A tyrosine on an exposed strand marked the modelled binding site on this target, a TIGR02450 family Trp-rich protein from Prochlorococcus. All structures and binding outcomes here were predictions, and none was tested by experiment.

Target: MKWPPTLCWTAPKTINGNRHFQVKAYGGKNEDRWVDIFPTKNKKDIKRISWAKLKSEWTTGWLRLPKDKV

Starting antibody Fv: VH: QVQLQQSGPRLVRPSQTLSLTCAISGDSIDTDDGADSWIRQSPSRGLEWLGRTYANPGGSNDYAVSVKSRITVNPDTSRNQFTLQLNSVTPEDTALYYCARPPGGGAAAWRFVFEYWGQGTLVTVSS VL: QSALTQPASVSGSPGQSITISCTGTSSNVGFVDYVNWYQQHPDKAPKVLLYEVDKRFSGVSSRFSGSKSGNTASLTISGLQAEDQADYHCSSPDPSNLIVFGGGTKLTVL

Predicted starting complex, target first:
Amino acid sequence: MKWPPTLCWTAPKTINGNRHFQVKAYGGKNEDRWVDIFPTKNKKDIKRISWAKLKSEWTTGWLRLPKDKV
Amino acid sequence: QVQLQQSGPRLVRPSQTLSLTCAISGDSIDTDDGADSWIRQSPSRGLEWLGRTYANPGGSNDYAVSVKSRITVNPDTSRNQFTLQLNSVTPEDTALYYCARPPGGGAAAWRFVFEYWGQGTLVTVSS
Amino acid sequence: QSALTQPASVSGSPGQSITISCTGTSSNVGFVDYVNWYQQHPDKAPKVLLYEVDKRFSGVSSRFSGSKSGNTASLTISGLQAEDQADYHCSSPDPSNLIVFGGGTKLTVL
């Protein structure tokens, strides 16, 4: 997984009803690299995640996912 | 001030490789957030983005689907340049070719904005 | 042939407002809010006017404004002036970070 991040990501688990996220901004150097993401459904809900966590735990793209239980 | 200067031949024969160079002054090609592109323009297709190169280590280039099998864009950090190679050209590759550079910064939207453009090189593909 | 559809030409008189449309699909214009607009005078490279649908690039007149609804983005030029006579191009990324352009619109100021 290479820098800079791609635009679209799927969370490993649902976060406040969201699995699909977009990148708003990114910056930092090396191990201090960060990415600001927001759910596609609410572009004002911006959260910061480390690049290390995003690339290791999340999936690039908006995957077609089976419905969660419920 | 950032300037992009293009060079390369203006006439290429069918089946040959089109090669163009873009030299950058006033900024470094080797940036954390930079990705420089080639874009061409023709009367029949308008502006057409061809591809981009990332100078940072481990970056993978992106190419338009229409040319992906024939195109290579390479950075040359030692000369502060990047190149376009388009293989197996046909007359449909006749166009005005531009190199282009986004603004600096970490906003994701900047990746798709072209602030600086080269002067353009009209390349004719003809027998 | 172009991925995004623009009218081939539009015209207006000095002082009027005109709007240029840029229609794509849910996989580009409707995908994210990263539609950009460029102005191109004859024999010159394009110059960015707007980014992120409605944000003006540095030094761009407030007469240029943008909007988007669904799969269609729009560029509006108010108070038309003779120097606005040019070609106008829209662009958008797709989910693979590729870029697609519209076919271009020739604006004539009468």
């Amino acid at each position: 997984m290479k820098w800079p991040p791609t635009l679209c990501w799927t969370a490993p688990k649902t976060i406040n009803g969201n699995r699909h996220f977009q990148v708003k901004a990114y910056g930092g150097k090396n191990e201090d690299r960060w990415v600001d993401i927001f759910p596609t459904k609410n572009k004002k809900d911006i959260k910061r995640i480390s690049w290390a966590k995003l690339k290791s735990e999340w999936t690039t793209g908006w995957l077609r996912l089976p419905k969660d239980k419920v | 001030q950032v300037q992009l200067q293009q060079s390369g031949p203006r006439l290429v024969r069918p089946s040959q490789t089109l090669s163009l160079t873009c030299a950058i002054s006033g900024d470094s090609i080797d940036t954390d957030d930079g990705a420089d592109s080639w874009i061409r323009q023709s009367p029949s297709r308008g502006l057409e983005w061809l591809g981009r190169t990332y100078a940072n280590p481990g970056g993978s280039n992106d190419y338009a689907v229409s040319v992906k099998s024939r195109i290579t864009v390479n950075p040359d950090t030692s000369r502060n340049q990047f190149t376009l190679q388009l293989n197996s050209v046909t007359p449909e590759d006749t166009a005005l070719y531009y190199c282009a550079r986004p603004p600096g910064g970490g906003a994701a939207a900047w990746r798709f904005v072209f602030e600086y453009w080269g002067q353009g090189t009209l390349v004719t593909v003809s027998s | 042939q172009s991925a995004l559809t623009q009218p081939a030409s539009v015209s207006g008189s000095p002082g009027q407002s005109i709007t240029i449309s840029c229609t794509g699909t849910s996989s580009n214009v409707g995908f994210v809010d990263y539609v950009n607009w460029y102005q191109q005078h004859p024999d010159k490279a394009p110059k960015v006017l707007l980014y992120e649908v409605d944000k003006r690039f540095s030094g761009v007149s407030s007469r240029f404004s943008g909007s988007k609804s669904g799969n269609t983005a729009s560029l509006t030029i108010s108070g038309l002036q003779a120097e606005d006579q040019a070609d106008y191009h829209c662009s958008s990324p797709d989910p693979s970070n590729l870029i697609v352009f519209g076919g271009g619109t020739k604006l004539t100021v009468l």

Numbering is sequential along each chain. Binder residues carry VH or VL, and residues without a prefix belong to the target. At the start, CDR-H3 paired with the backbone of K24 and of that tyrosine, Y26. CDR-H2 lay against K2 and P4, while CDR-L1 met L7, C8 and W62. Each mutant was compared with the parent sequence, the best design up to that point.

VH G106Y/R111F replaced a glycine paired with the Y26 backbone and an arginine hydrogen-bonded to the P5 backbone. Predicted binding after these replacements was weaker. The mutant could not be placed reliably, so no contacts explained the loss.

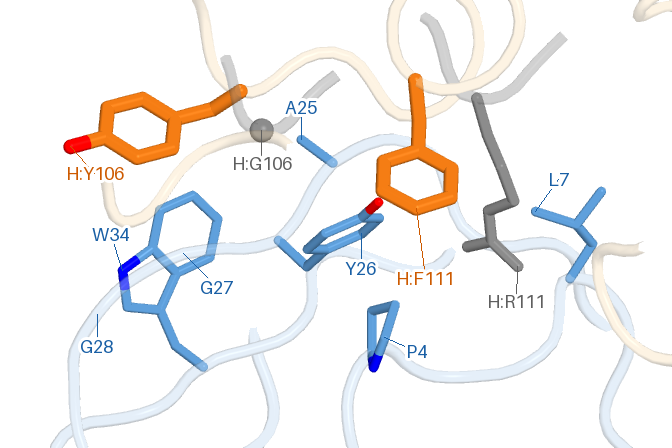
VH G106Y/R111F is shown near P4, L7 and Y26, with old side chains gray, new ones orange and target residues blue. Each close-up shows one of several predicted models, with close polar atoms joined by dashes; the text counts only contacts that most of the models share.

VH D32Y/Y54D/G58S changed an aspartate grazing W3, K29 and R33, a tyrosine resting on P4, and a glycine near K2. With these made, the binder was predicted to bind worse. No dependable pose emerged. Losing an aromatic ring against proline was one plausible cost.

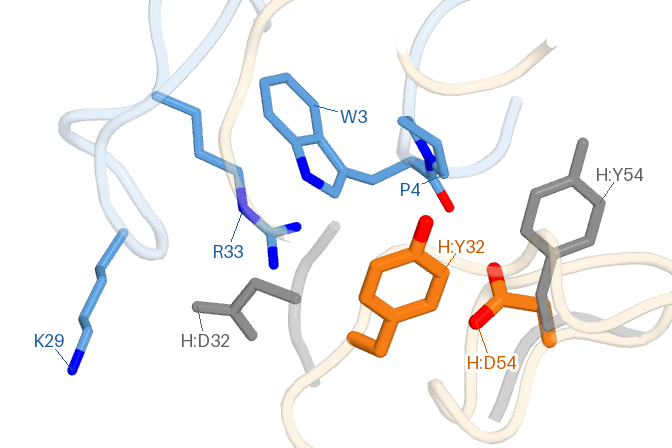
VH D32Y/Y54D is overlaid on the parent pose beside W3, P4, K29 and R33.

VH D33G/N61Q altered residues that only brushed Y26 and K2, respectively. Under this pair, modelled binding was better, and the mutant became the parent sequence. The VH G33 backbone hydrogen-bonded to Y26, and neighbouring VH D32 gained a salt bridge with R33. VH Q61 stayed peripheral, which suggested that the benefit arose in CDR-H1.

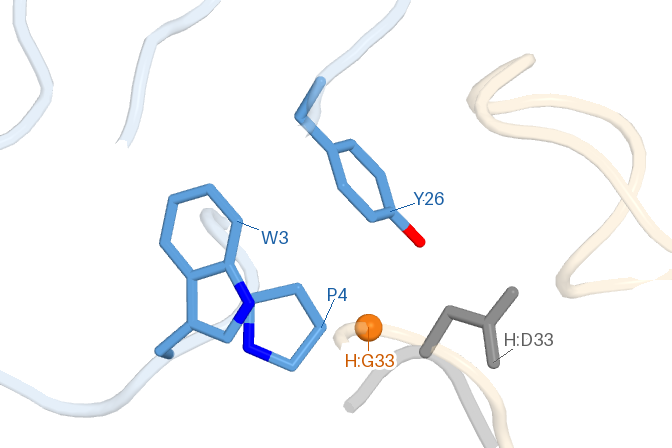
VH D33G is shown with W3, P4 and Y26.

VH Y54R with VL F31Y exchanged the ring on P4 and the ring against C8 and W62. When both were made, predicted binding went down. VH R54 still met P4 and bonded to the W3 backbone, but VL Y31 traded W62 for L7, and VH S60 lost its packing against K2. The new contacts apparently did not repay those lost.

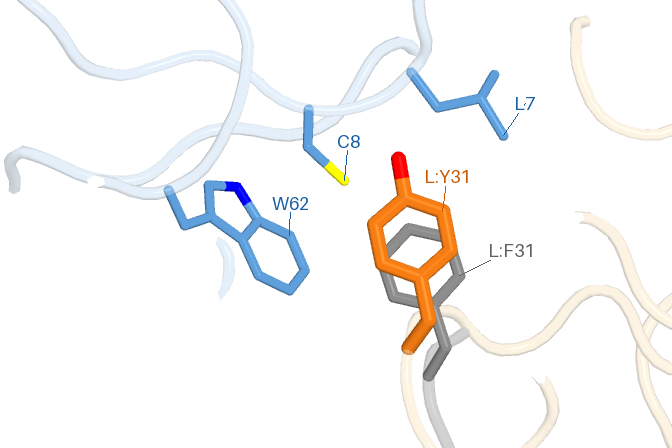
VL F31Y is shown with L7, C8 and W62.

VH A107D with VL N97E put acids at two loosely engaged positions, the first near K24 and A25, the second near P5, T6 and L7. Computed binding afterward was much stronger, and both were carried forward. VL E97 lay against T6 and L7 and bonded to the L7 backbone, while VH N56 and VH G58 gained bonds to the W3 backbone. VH D107 remained marginal, so glutamate's longer reach seemed the likelier cause, though it was not tested alone.

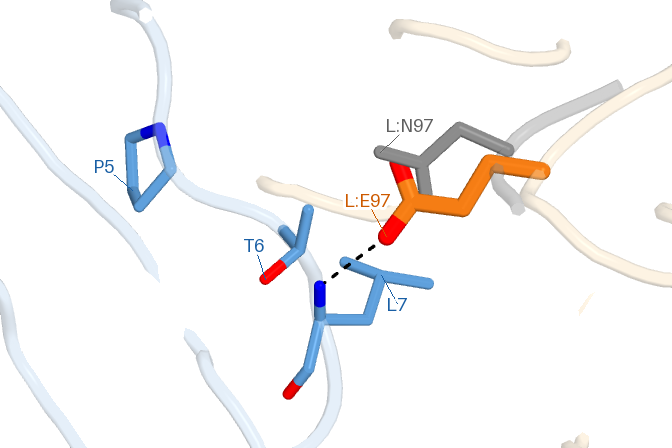
VL N97E is shown beside P5, T6 and L7.

VH P57E/R111V replaced a proline whose backbone bonded to R33 and the arginine that reached P5. Once these were made, the binder was expected to bind far worse. Its placement was uncertain. Removing a positive charge while adding a negative one may have hurt, as may loosening CDR-H2.

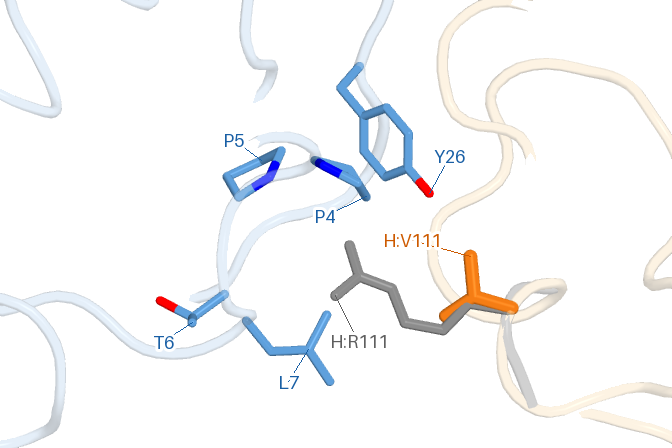
VH R111V is overlaid on the parent pose near P5, L7 and Y26.

VH Y54N/G106R changed the tyrosine on P4 and the glycine paired with Y26. Under these replacements, predicted binding was worse. VH R106 kept the backbone bond and added packing against Y26. VH N54 bonded to the W3 backbone but gave up P4, and CDR-H2 lost other contacts with K2, W3 and R33, making that loop the probable source of the loss.

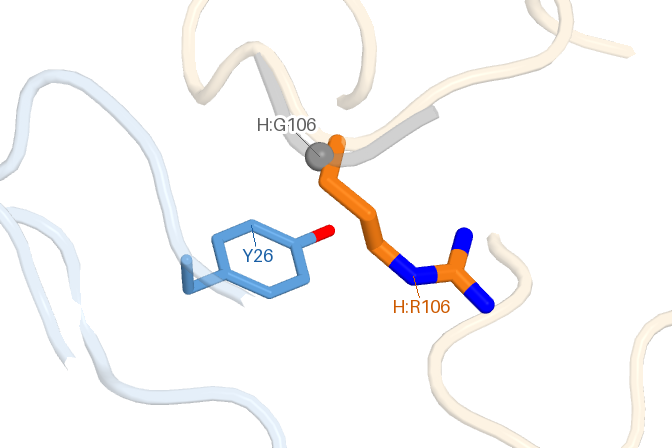
VH G106R is shown beside Y26.

VH G106M with VL P93V changed the same glycine and a proline with no lasting target contact. With both in place, modelled binding went up, giving a new parent sequence. VH M106 kept the backbone pairing and lay against Y26, while VL V93 stayed off the target. Methionine suits an aromatic surface, but an indirect effect of the valine on CDR-L3 was also possible.

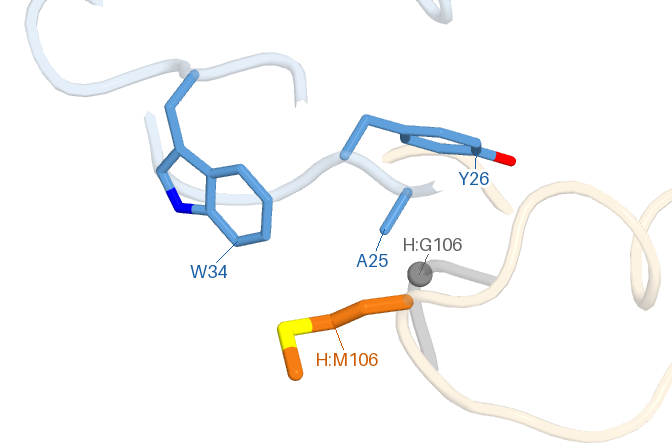
VH G106M is shown with A25, Y26 and W34.

VH A108R with VL E97M replaced an alanine that touched V23 and paired with the K24 backbone, plus the glutamate on T6 and L7. Predicted binding after this was much weaker. VH R108 lay against Y26 instead, and the backbone pairing with both K24 and Y26 disappeared. VL M97 kept its packing but lost the L7 hydrogen bond. Arginine was probably too bulky for such a close approach to the strand.

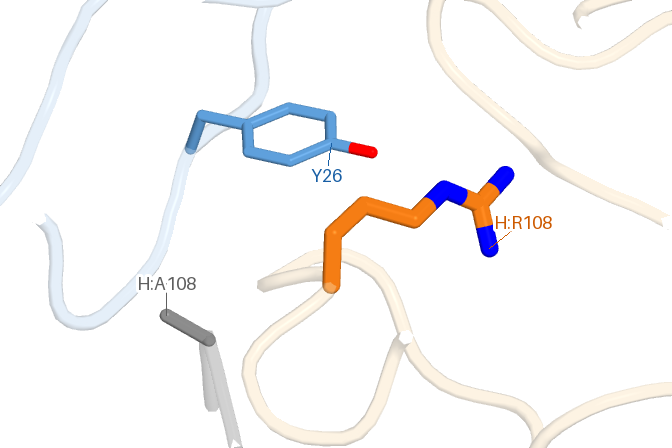
VH A108R is shown near Y26, with the parent laid onto the mutant's pose.

VH N56L with VL F31L put leucines in place of an asparagine bonded to the W3 backbone and the ring on C8 and W62. With these made, the binder was predicted to bind far worse. VH L56 only skimmed W3, VL L31 kept W62 alone, and the salt bridge from VH D32 to R33 vanished. Leucine seemed to supply neither the polarity of one position nor the breadth of the other.

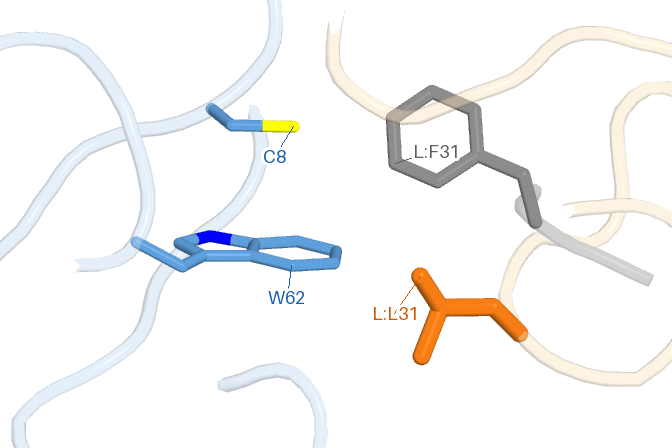
VL F31L is shown with C8 and W62.

VH A108L/R111A with VL E52W changed the alanine on the strand, the arginine that by then engaged both P5 and Y26, and a glutamate at the fringe of K24. Under this combination, computed binding was far worse. No trustworthy pose was available to apportion the loss, although crowding at the strand and the missing positive charge both fitted earlier mutants.

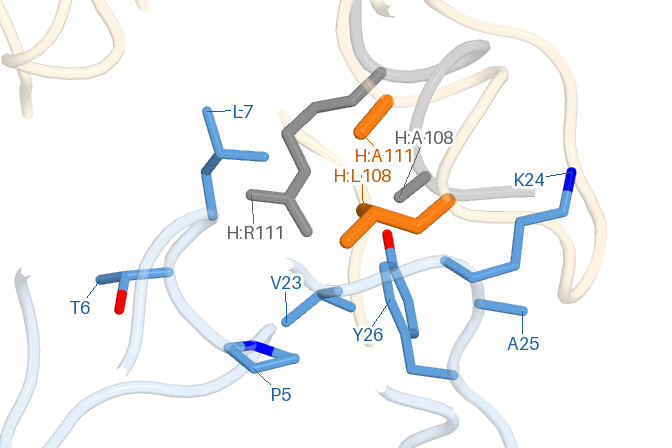
VH A108L/R111A is shown with P5, L7, V23, K24 and Y26.

VH G58A/R111S with VL E97M altered a glycine lightly touching K2 and W3, the same arginine, and the glutamate bonded to L7. When all three were made, predicted binding went down sharply. The complex was too uncertain to read, but serine lacks arginine's charge and methionine cannot match glutamate as a hydrogen-bond acceptor, and either could have mattered.

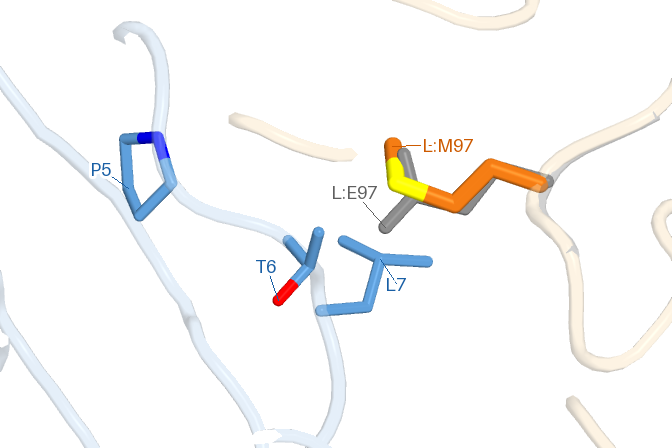
VL E97M is overlaid on the parent pose beside P5, T6 and L7.

VH G58F/R111E again replaced the glycine near K2 and W3 and the arginine between P5 and Y26. Modelled binding after this pair was much weaker. The mutant found no reliable position, leaving charge reversal and added bulk in CDR-H2 as possible causes.

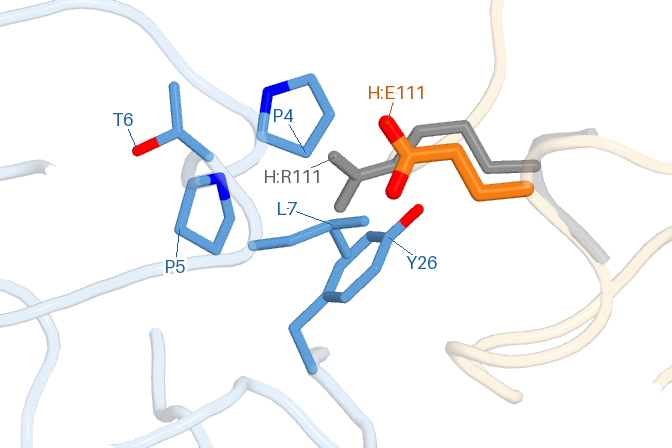
VH R111E is overlaid on the parent pose near P4, P5 and Y26.

VH Y54V/N56F changed the tyrosine covering P4 and the asparagine bonded to W3. With these made, the binder was expected to bind worse. VH V54 lost steady contact with the target, and VH F56 leaned on R33 without the W3 bond. Valine was probably too short to reach the proline, and a ring two positions along did not appear to compensate.

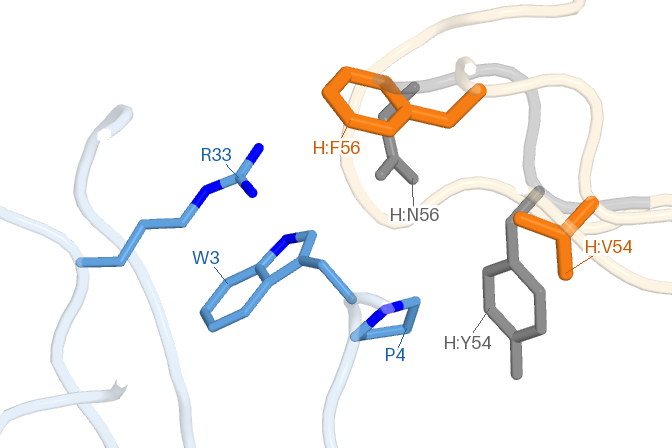
VH Y54V/N56F is shown with W3, P4 and R33.

VH S60N with VL D33L replaced a serine against K2 and an aspartate then only loosely near K43. Under this pair, predicted binding was far worse. VH N60 kept the packing and added a hydrogen bond to K2, and VL L33 remained marginal, so the contacts did not explain the drop. Lost attraction to K43 may have contributed.

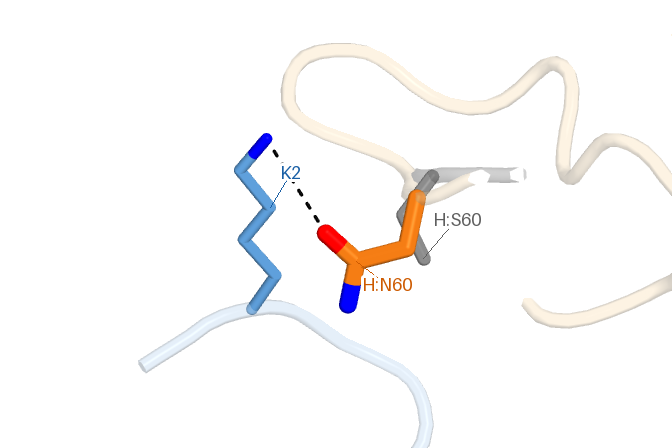
VH S60N is shown beside K2.

VH N56D/R111K changed the asparagine bonded to W3 and the arginine bonded to P5 and Y26. When both were made, computed binding stayed about level, and the parent sequence was retained. VH D56 rested against W3, while VH K111 scarcely reached P5 or Y26. This suggested that positive charge there mattered more than arginine's particular bonds, unless the aspartate masked a loss.

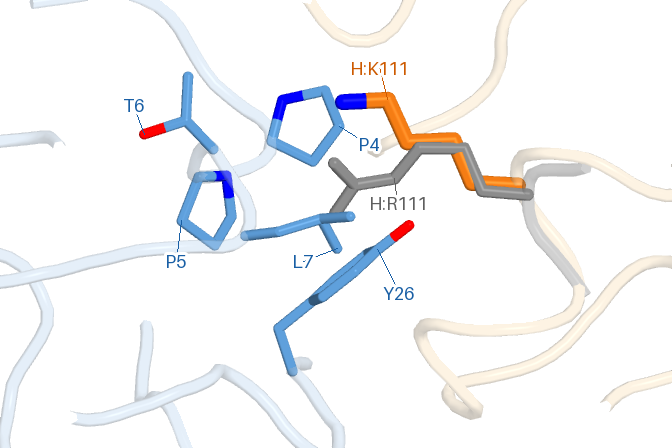
VH R111K is shown with P4, P5, L7 and Y26.

VH G33I/M106G/D107V replaced a glycine whose backbone bonded to Y26, the methionine lying on that tyrosine, and an aspartate grazing K24. Predicted binding after these replacements was stronger, and all three were kept. VH I33 packed against W3, P4 and Y26, VH G106 preserved the backbone pairing, and VH V107 touched the strand only lightly. Isoleucine probably filled a hydrophobic patch well enough to make the methionine dispensable, though its effect was not isolated.

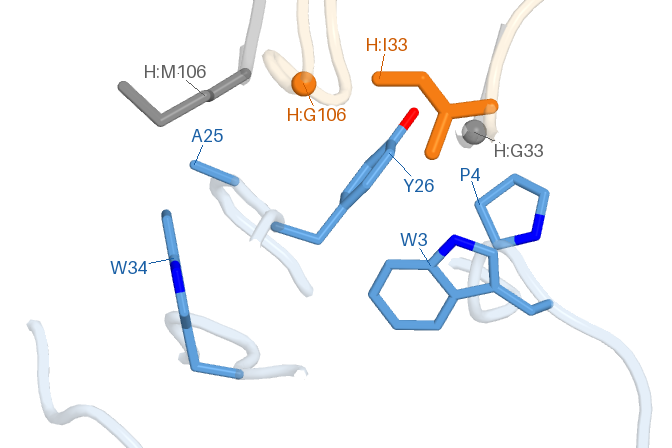
VH G33I/M106G is shown with W3, P4, A25, Y26 and W34.

That mutant was the best overall, with a confidently modelled interface and far better predicted binding than the start. It differed from the start by VH D33I/N61Q/A107V and VL P93V/N97E.

Final design: VH: QVQLQQSGPRLVRPSQTLSLTCAISGDSIDTDIGADSWIRQSPSRGLEWLGRTYANPGGSQDYAVSVKSRITVNPDTSRNQFTLQLNSVTPEDTALYYCARPPGGGVAAWRFVFEYWGQGTLVTVSS VL: QSALTQPASVSGSPGQSITISCTGTSSNVGFVDYVNWYQQHPDKAPKVLLYEVDKRFSGVSSRFSGSKSGNTASLTISGLQAEDQADYHCSSVDPSELIVFGGGTKLTVL

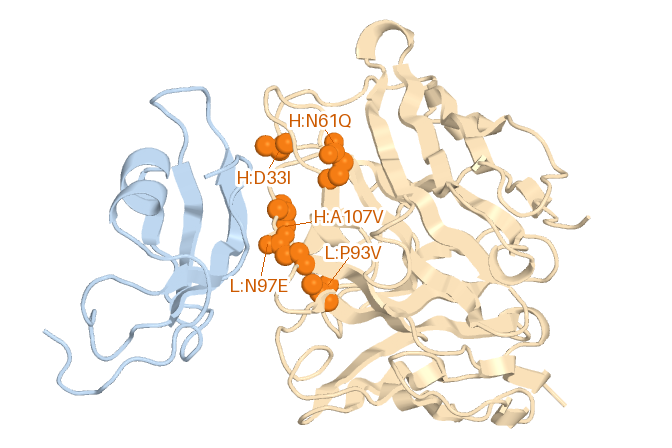
The whole final complex is shown with the target pale blue, the binder pale orange and side chains that differ from the start as orange spheres.

The predictions favored a CDR-H3 that paired backbone to backbone with K24 and Y26, with a small alanine at VH 108 and either glycine or methionine at VH 106. They also favored a positive side chain at VH 111, where every mutant lacking arginine or lysine lost a dependable pose. Around W3, P4 and Y26, the preferred set was a hydrophobic isoleucine at VH 33, tyrosine at VH 54 and a small polar residue at VH 56. At L7, it was glutamate at VL 97 for the backbone bond, alongside the rings of VH F112 and VL Y34, which were never varied. Phenylalanine at VL 31 spanned C8 and W62, and acids at VH 32, VL 33 and VL 52 met R33, K43 and K24, respectively.

Because replacements always came in groups, these preferences remained inferences. On that evidence, the predictions argued against bulk at VH 108, neutral or acidic residues at VH 111, giving up VH Y54 or VL F31, and hydrophobic substitutes for the polar side chains at VH 56, VL 33 and VL 97.